Interviewer: The target is the aromatic compounds catabolism protein from Rhodospirillales.

Target sequence: MSSSDEPIDVADLVGFSAHLDLHLVEWSENFARMEVKVRGIHLNRSGIVHGGLYATLLDAAAGYTGVWTPPGADPKRAITLSLTTNYLGKTAAGKVICTSRCIGGGRSIFYAEGSVHDDQGQLLATGQSTHRIRTTWVPPAAEEASS

Starting binder: HHHHDGDDDEDLENLPPISPEELEERIRQLREDLRKYRELIRQLLEQLRRVLESGENAGEKARKILTKIHIILYRTYWQVVDVLEAYYRLKRQQ

A model of the two together, with the target as the first chain:
């Protein structure tokens, strides 16, 4: 087994993000950073990273920014309502890094902006998005007496 | 006049029907994921113990480990909720 100092993988384990090997590497109030190591699955037929990967990173990272709560607070989740992206650069290898910030909102919606860079600092894409905050679902067993 | 501004959430709850076989597969997947998360948290807590004993840069290292645990707990919570919603949705279909 590797030493106790080796980072523990926090990649998504379920669904689309998991298939793309996206990693949420930082999550704090109004902020998220996601990373992915480029592999063949991320490339288009021309051998460069597909623009869809950048959009997925922007979408996923943004969704975390407005739902961070301190441990013990009621959990929140978000659903993306819109995402606008600009594709500004190209890469074919290495690490792709998305940072996103919640830039405003209220109880039921928030707005985020984000950017995607390669590991040399080249800007690859930008995005702005709007998200609906979802309330915690309560199971019907708590409402058993209803008809 | 505010009833239509961004108020389209009914479409987001209109999920397709689920079969008993699909629910069983989601439960199996959740069980496997929970086993993995439990082991990851155990490893992170052991790592945290060692970091706190070392003293050097312990505050920043501990914060990063706690953030990873926070992420795992967040994902776990919503994965469980998603399966519970599927279970009750199937019950309503029957």
């Amino acid at each position: 087994m590797s030493s106790s100092d080796e980072p523990i993988d926090v990649a998504d384990l379920v669904g689309f993000s998991a298939h793309l090997d996206l990693h949420l590497v930082e999550w704090s109030e109004n902020f998220a950073r996601m990373e992915v190591k480029v592999r063949g699955i991320h490339l288009n037929r021309s051998g460069i990273v597909h623009g869809g990967l950048y959009a997925t990173l922007l979408d996923a990272a943004a969704g975390y920014t407005g739902v961070w709560t301190p441990p013990g607070a009621d959990p929140k989740r978000a659903i993306t309502l819109s995402l606008t992206t600009n594709y500004l650069g190209k890469t074919a290898a290495g690490k792709v890094i998305c940072t996103s910030r919640c830039i405003g909102g209220g109880r039921s919606i928030f707005y985020a902006e984000g950017s995607v860079h390669d590991d040399q600092g080249q800007l690859l894409a930008t995005g702005q998005s709007t998200h609906r905050i979802r309330t915690t679902w309560v199971p019907p067993a708590a409402e058993e007496a209803s008809s | 006049h505010h009833h239509h501004d961004g108020d389209d959430d009914e479409d987001l709850e209109n999920l397709p029907p689920i079969s008993p076989e699909e629910l069983e597969e989601r439960i199996r997947q959740l069980r496997e994921d929970l086993r993995k998360y439990r082991e990851l948290i155990r490893q992170l807590l052991e790592q945290l113990r060692r970091v706190l004993e070392s003293g050097e840069n312990a505050g920043e290292k501990a914060r990063k480990i706690l953030t990873k645990i926070h992420i795992i707990l967040y994902r776990t919570y919503w994965q469980v909720v998603d399966v519970l919603e599927a279970y009750y949705r199937l019950k309503r279909q029957q």

Designer: All structures and binding outcomes here are computed predictions, not measurements.

Interviewer: The first trial is H70Y+R75E. Binder His70 touches target Trp27, Trp68 and Thr69, while binder Arg75 bonds to target Val10, Ala11 and Asp12.

Designer: The pair is predicted to be neutral, so the start remains the reference, the design to beat. Tyr70 keeps only target Trp27. Glu75 loses a salt bridge but reaches target Leu13 and Tyr64 as the binder shifts, perhaps compensating.

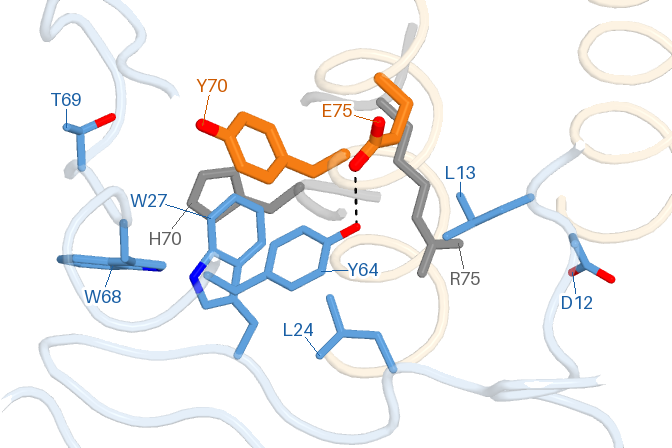
H70Y+R75E, with old side chains gray, new ones orange, and target residues including Asp12, Trp27 and Tyr64 blue. The close-ups each come from a single predicted structure, whose polar contacts are dashed; some don't hold up in repeat predictions, and the text doesn't count them.

Interviewer: What about L12F+Y74W? Binder loop residue Leu12 has no lasting contact; Tyr74 meets target Trp27, Tyr64, Val67 and Lys76.

Designer: The ranking hardly moves. In a shifted pose, Phe12 reaches target Arg134, and Trp74 trades target Val67 for Arg77. Either aromatic seems acceptable at 74 here.

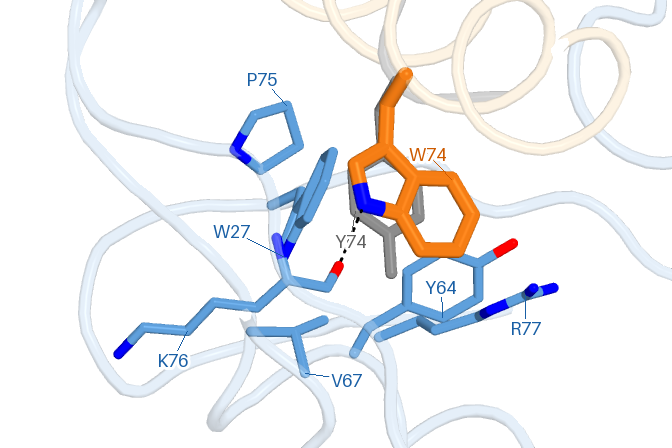
Y74W beside target Trp27, Tyr64 and Lys76.

Interviewer: And K68L+W78K+E85V? On the binder's second helix, Lys68 touches target Val10, Trp78 covers target Pro75 through Arg77, and Glu85 meets target Arg134 and Trp137.

Designer: The modelled interface deteriorates sharply, and the binder cannot be placed reliably. Lysine near target Lys76 and Arg77 might be repelled, but any of the substitutions could contribute.

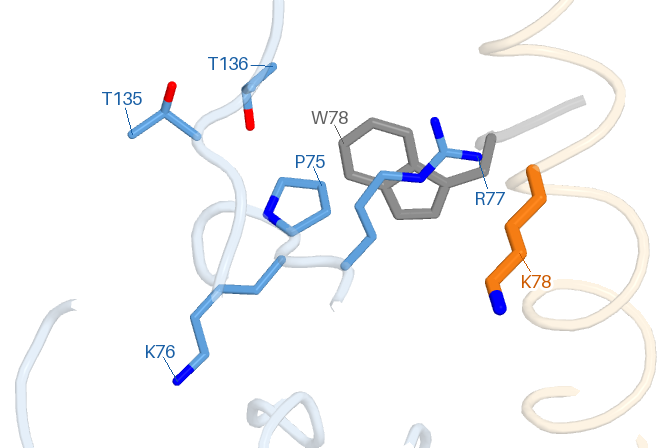
W78K overlaid on the earlier pose, near target Pro75, Lys76 and Arg77.

Interviewer: Next is Y37A+Q47R+Y88E. Binder Tyr37 touches target Leu13, Gln47 bonds to target Ser4 and Glu6, and Tyr88 rests against target Trp137, Pro139 and Pro140.

Designer: It ranks about level. Ala37 and Glu88 make less contact, which Arg47 may offset by holding target Glu6 and adding Ile8.

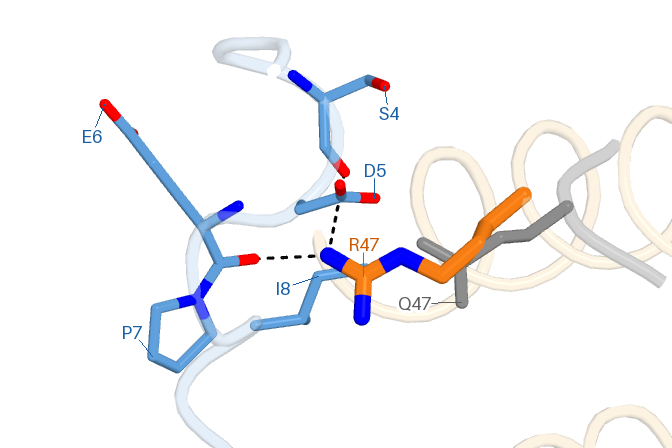
Q47R beside target Ser4, Glu6 and Ile8.

Interviewer: Y37A+R75F+Y88E repeats two of those and removes binder Arg75's salt bridge to target Asp12.

Designer: Again the prediction is neutral, leaving the reference unchanged. Phe75 lies against target Leu13 and Tyr64, while Ala37 and Glu88 nearly lose contact. Gains and losses may cancel.

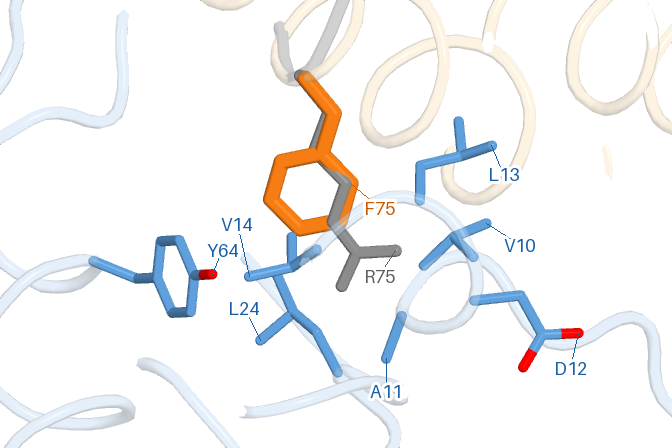
R75F among target Asp12, Leu13 and Tyr64.

Interviewer: How about D33N+E56K? Asp33, on the binder's first helix, grazes target Leu13 and Val14; loop residue Glu56 has no regular partner.

Designer: This ranks better and becomes the reference. Binder Asn33 and Lys36 now settle against target Leu13. Removing a charge beside that hydrophobic residue may help, though Lys56, still without a partner, could also matter.

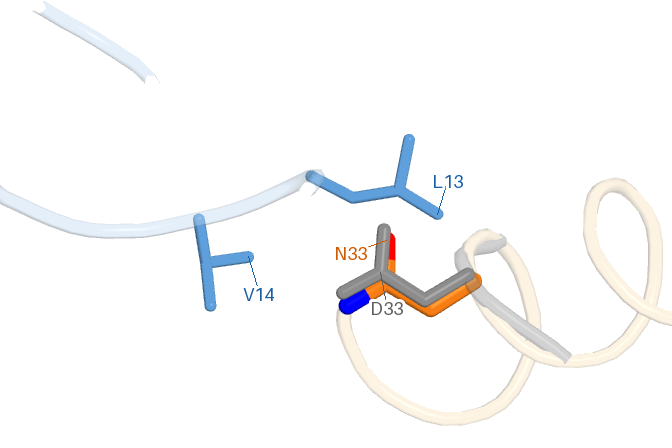
D33N beside target Leu13 and Val14.

Interviewer: Then I72V+R75F+V81L. Binder Ile72 touches target Val10, Arg75 meets target Val10 through Asp12, and Val81 touches target Trp137.

Designer: The modelled interface improves, and all three substitutions join the reference. Val72 and Leu81 keep those partners. Phe75 nestles among target Val10, Ala11, Asp12, Leu24 and Tyr64, and binder Tyr37 gains hydrogen bonds to the target backbone. A phenyl ring plausibly suits this largely hydrophobic pocket; its earlier, neutral appearance came without Tyr37 and Tyr88.

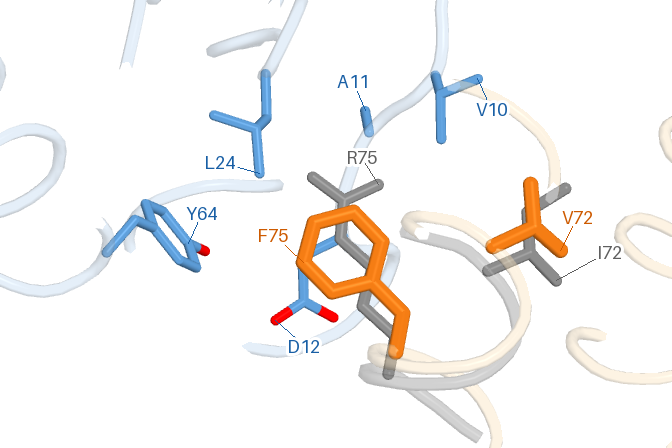
I72V+R75F near target Val10, Leu24 and Tyr64.

Interviewer: What of D5N+V72R+E85V? Binder Asp5 has no stable contact, Val72 touches target Val10, and Glu85 touches target Trp137.

Designer: It is computed to be strongly unfavorable. Asn5 stays free, Val85 keeps its partner, and Arg72 bonds to target Val10's backbone. Binder Tyr37 and Gln47 lose contacts, so the bulky arginine may disturb the target's N-terminal loop.

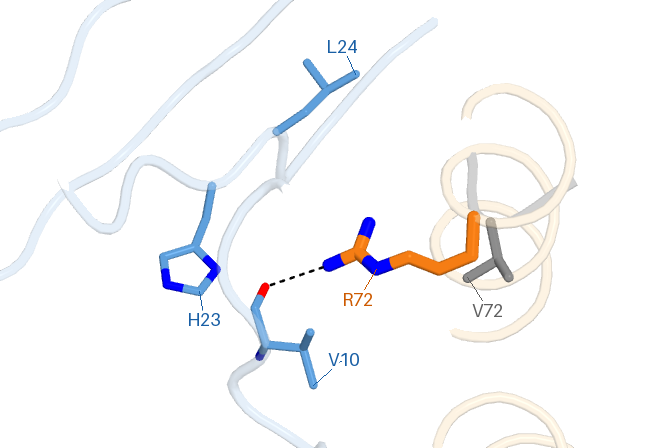
V72R near target Val10, His23 and Leu24.

Interviewer: Consider Y37F+L44K+F75T. Binder Tyr37 bonds to target Ala11 and Leu13, Leu44 touches target Ile8, and Phe75 fills the pocket.

Designer: That is expected to be a weaker binder. The pose moves, Phe37 and Thr75 meet target Asp12 and Val14, and Lys44 only brushes target Ile8. Lost hydrophobic packing and the missing tyrosine hydroxyl are plausible causes.

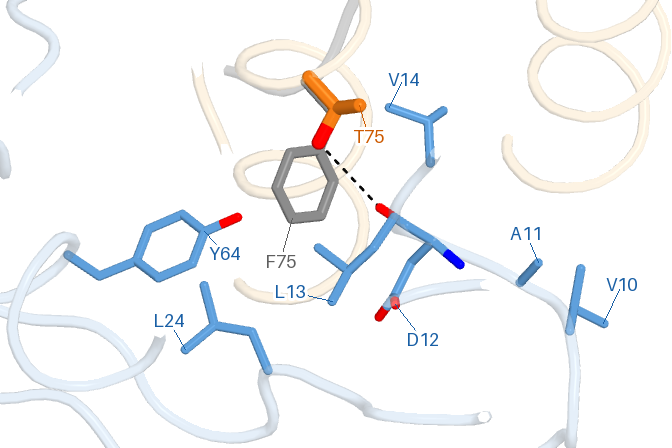
F75T near target Asp12, Val14 and Tyr64.

Interviewer: And K68V+F75R? Binder Lys68 bonds to target Ile8's backbone and touches target Val10, while pocket residue Phe75 reverts to arginine.

Designer: It ranks far worse. Val68 touches both partners without the hydrogen bond. Arg75 bonds to target Asp12 and Tyr64, but binder Tyr37 loses its backbone bonds. The new polar contacts apparently cannot cover the losses.

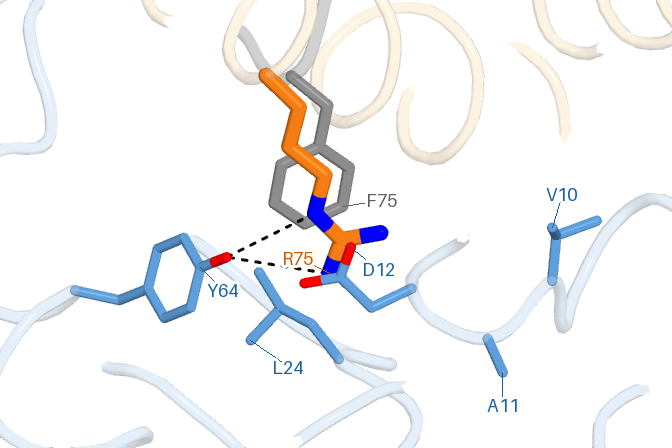
F75R among target Asp12, Leu24 and Tyr64.

Interviewer: Next, H70Y+Y88E. Binder His70 meets target Trp27, Trp68, Thr69 and Pro71; Tyr88 meets target Trp137 and Pro140.

Designer: The pair is predicted to be deleterious. Tyr70 bonds to target Thr69 but loses Trp68 and Pro71, and Glu88 loses target Pro140. Both substitutions appeared in neutral trials, so the cost of reduced packing may depend on context.

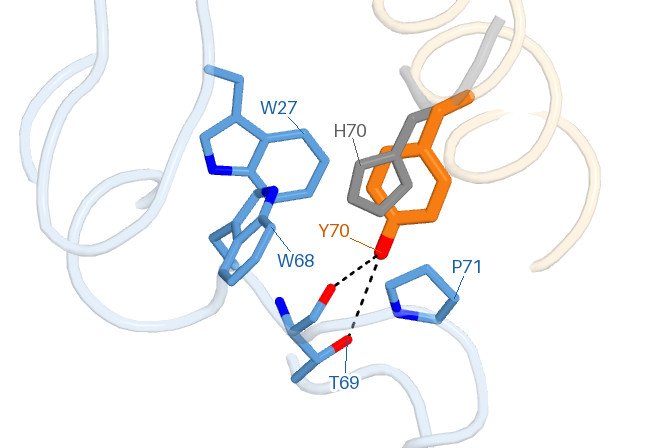
H70Y beside target Trp27, Trp68, Thr69 and Pro71.

Interviewer: What about L40F+K68V+Y74W? Binder Leu40 grazes target Ile8, Lys68 holds target Ile8 and Val10, and Tyr74 meets target Trp27, Tyr64, Pro75 and Lys76.

Designer: A much weaker binder is expected, with no dependable pose to explain why. Two enlarged side chains might crowd the interface, or losing Lys68 might matter.

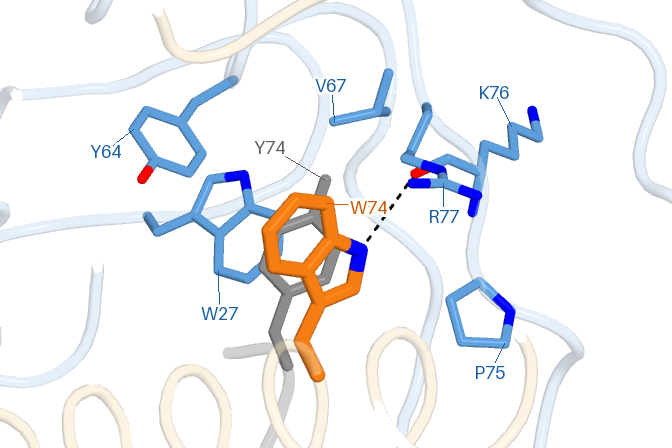
Y74W with target Trp27, Tyr64 and Pro75.

Interviewer: And L44I+Q47S? Both binder residues touch target Ile8, and Gln47 also bonds to the backbone of target Ser4 and Glu6.

Designer: The modelled interface fares about the same. Ile44 keeps its contact, while Ser47 loses those bonds. They may be dispensable, or offset by binder Lys68's new salt bridge to target Asp9.

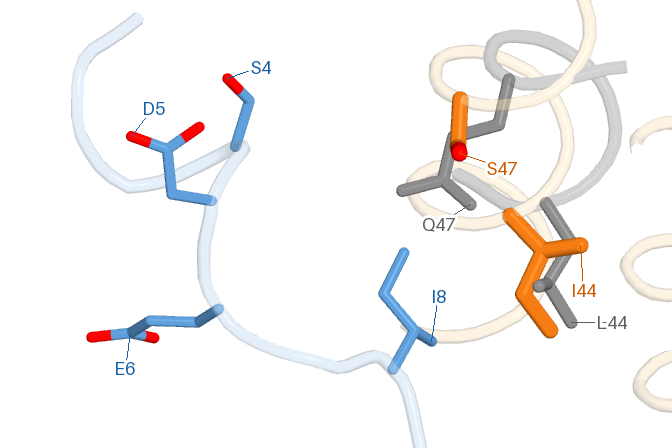
L44I+Q47S near target Ser4, Glu6 and Ile8.

Interviewer: Now I71L+V72F+F75D. Binder Ile71 touches target Val10, Leu24 and Trp27, Val72 touches target Val10, and Phe75 occupies the pocket.

Designer: This is predicted to be highly deleterious. The binder repositions, with Leu71 on target Leu24 and Tyr64, Phe72 on target Val10 and Leu13, and Asp75 disengaged. A carboxylate probably suits neither the greasy pocket nor target Asp12.

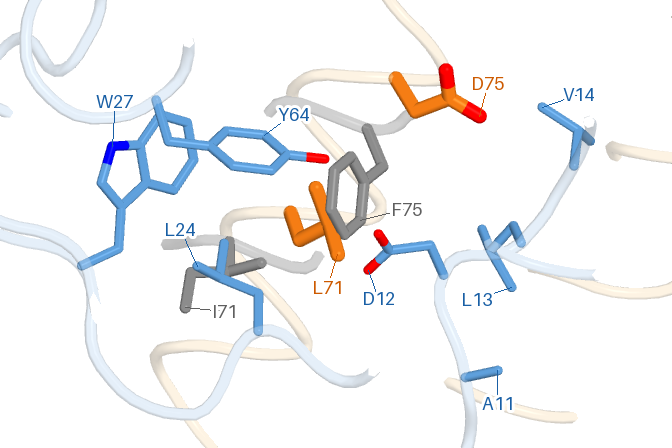
I71L+F75D near target Asp12, Leu24 and Tyr64.

Interviewer: How does Y37F+K68L fare? Binder Tyr37 bonds to the target backbone at Ala11 and Leu13, and Lys68 does so at Ile8.

Designer: The modelled interface deteriorates. Phe37 still touches target Leu13, and Leu68 target Val10, but neither side chain can hydrogen-bond, which likely loosens the hold on that loop.

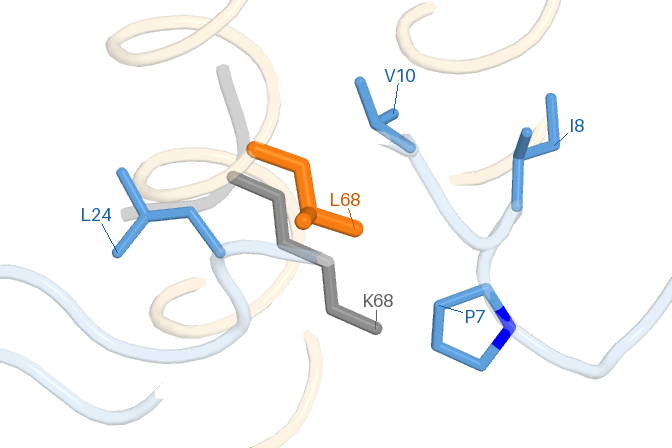
K68L beside target Ile8 and Val10.

Interviewer: And G6D+Y37A? Binder loop residue Gly6 lacks a consistent partner, while Tyr37 holds target Ala11 and Leu13.

Designer: It ranks worse. Asp6 only skims target Arg132, and Ala37 scarcely reaches target Leu13. Earlier trials may have tolerated alanine because Tyr37 had no backbone bonds to lose.

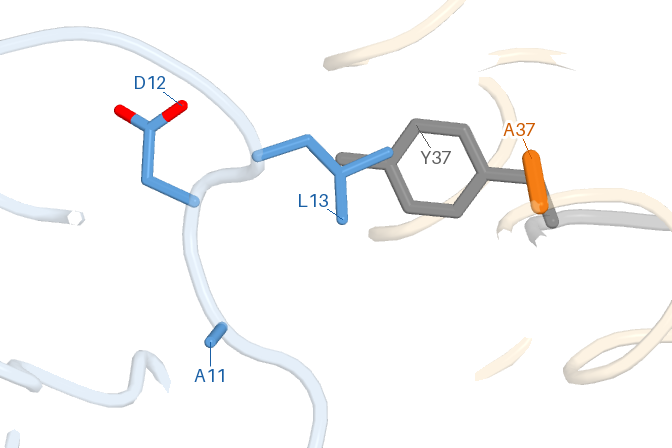
Y37A near target Ala11, Asp12 and Leu13.

Interviewer: What of T76I+L81V+L84A? Binder Thr76 has no persistent contact; Leu81 and Leu84 lie against target Trp137, with Leu84 also reaching target Pro139.

Designer: The prediction is neutral. Ile76 remains unengaged, Val81 grazes target Trp137, and Ala84 still touches it. This patch seems to accept smaller side chains.

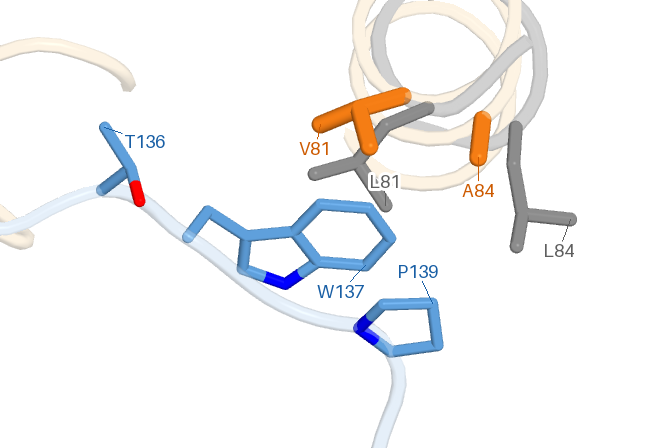
L81V+L84A beside target Trp137 and Pro139.

Interviewer: Then F75W+L81V, changing binder Phe75 in the pocket and Leu81 against target Trp137?

Designer: It is computed to be unfavorable. Val81 keeps its partner; Trp75 hydrogen-bonds to target Tyr64 but loses target Leu24. Since L81V appeared in a neutral trial, an oversized ring is the likelier cause.

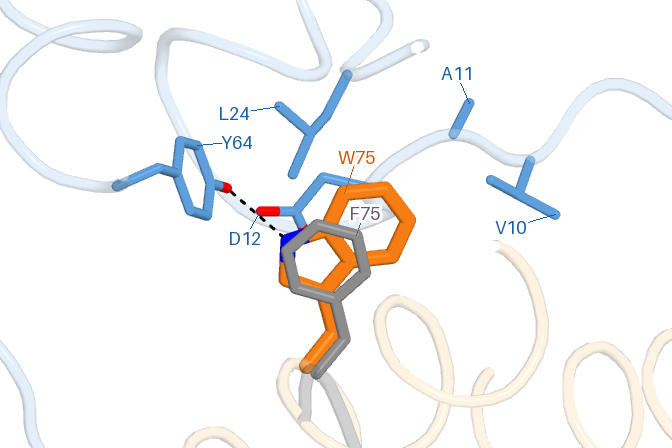
F75W among target Val10, Leu24 and Tyr64.

Interviewer: Which design is best overall?

Designer: The reference carrying D33N+E56K+I72V+R75F+V81L. It ranks far better than the start, with a confidently predicted interface.

Final binder: HHHHDGDDDEDLENLPPISPEELEERIRQLRENLRKYRELIRQLLEQLRRVLESGKNAGEKARKILTKIHIVLYFTYWQVLDVLEAYYRLKRQQ

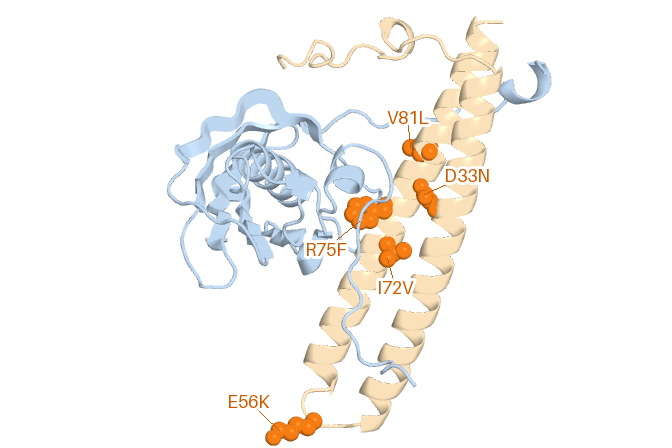
The final complex, with the target pale blue, the binder pale orange and substituted side chains as orange spheres.

Interviewer: What does this target want from a binder?

Designer: The predictions favor a hydrophobic, aromatic face on the binder's second helix: phenylalanine at 75 against target Leu24 and Tyr64, compact aliphatics at 71 and 72 against target Val10, His70 and Tyr74 against target Trp27, and Trp78 along target Pro75 through Arg77. They also favor binder Tyr37 and Lys68 hydrogen-bonding to the target's N-terminal loop, and possibly an uncharged residue at 33. Binder Arg63 and Asp82 form salt bridges with target Glu26 and Arg77, though neither is varied. Binder positions 44, 47, 81 and 84 look more forgiving.

The predictions disfavor combinations that put charged, small or oversized residues at 75, enlarge 72, replace Trp78, or remove the hydrogen bonds at 37 and 68. Because every trial combines substitutions, each single-position preference remains an inference.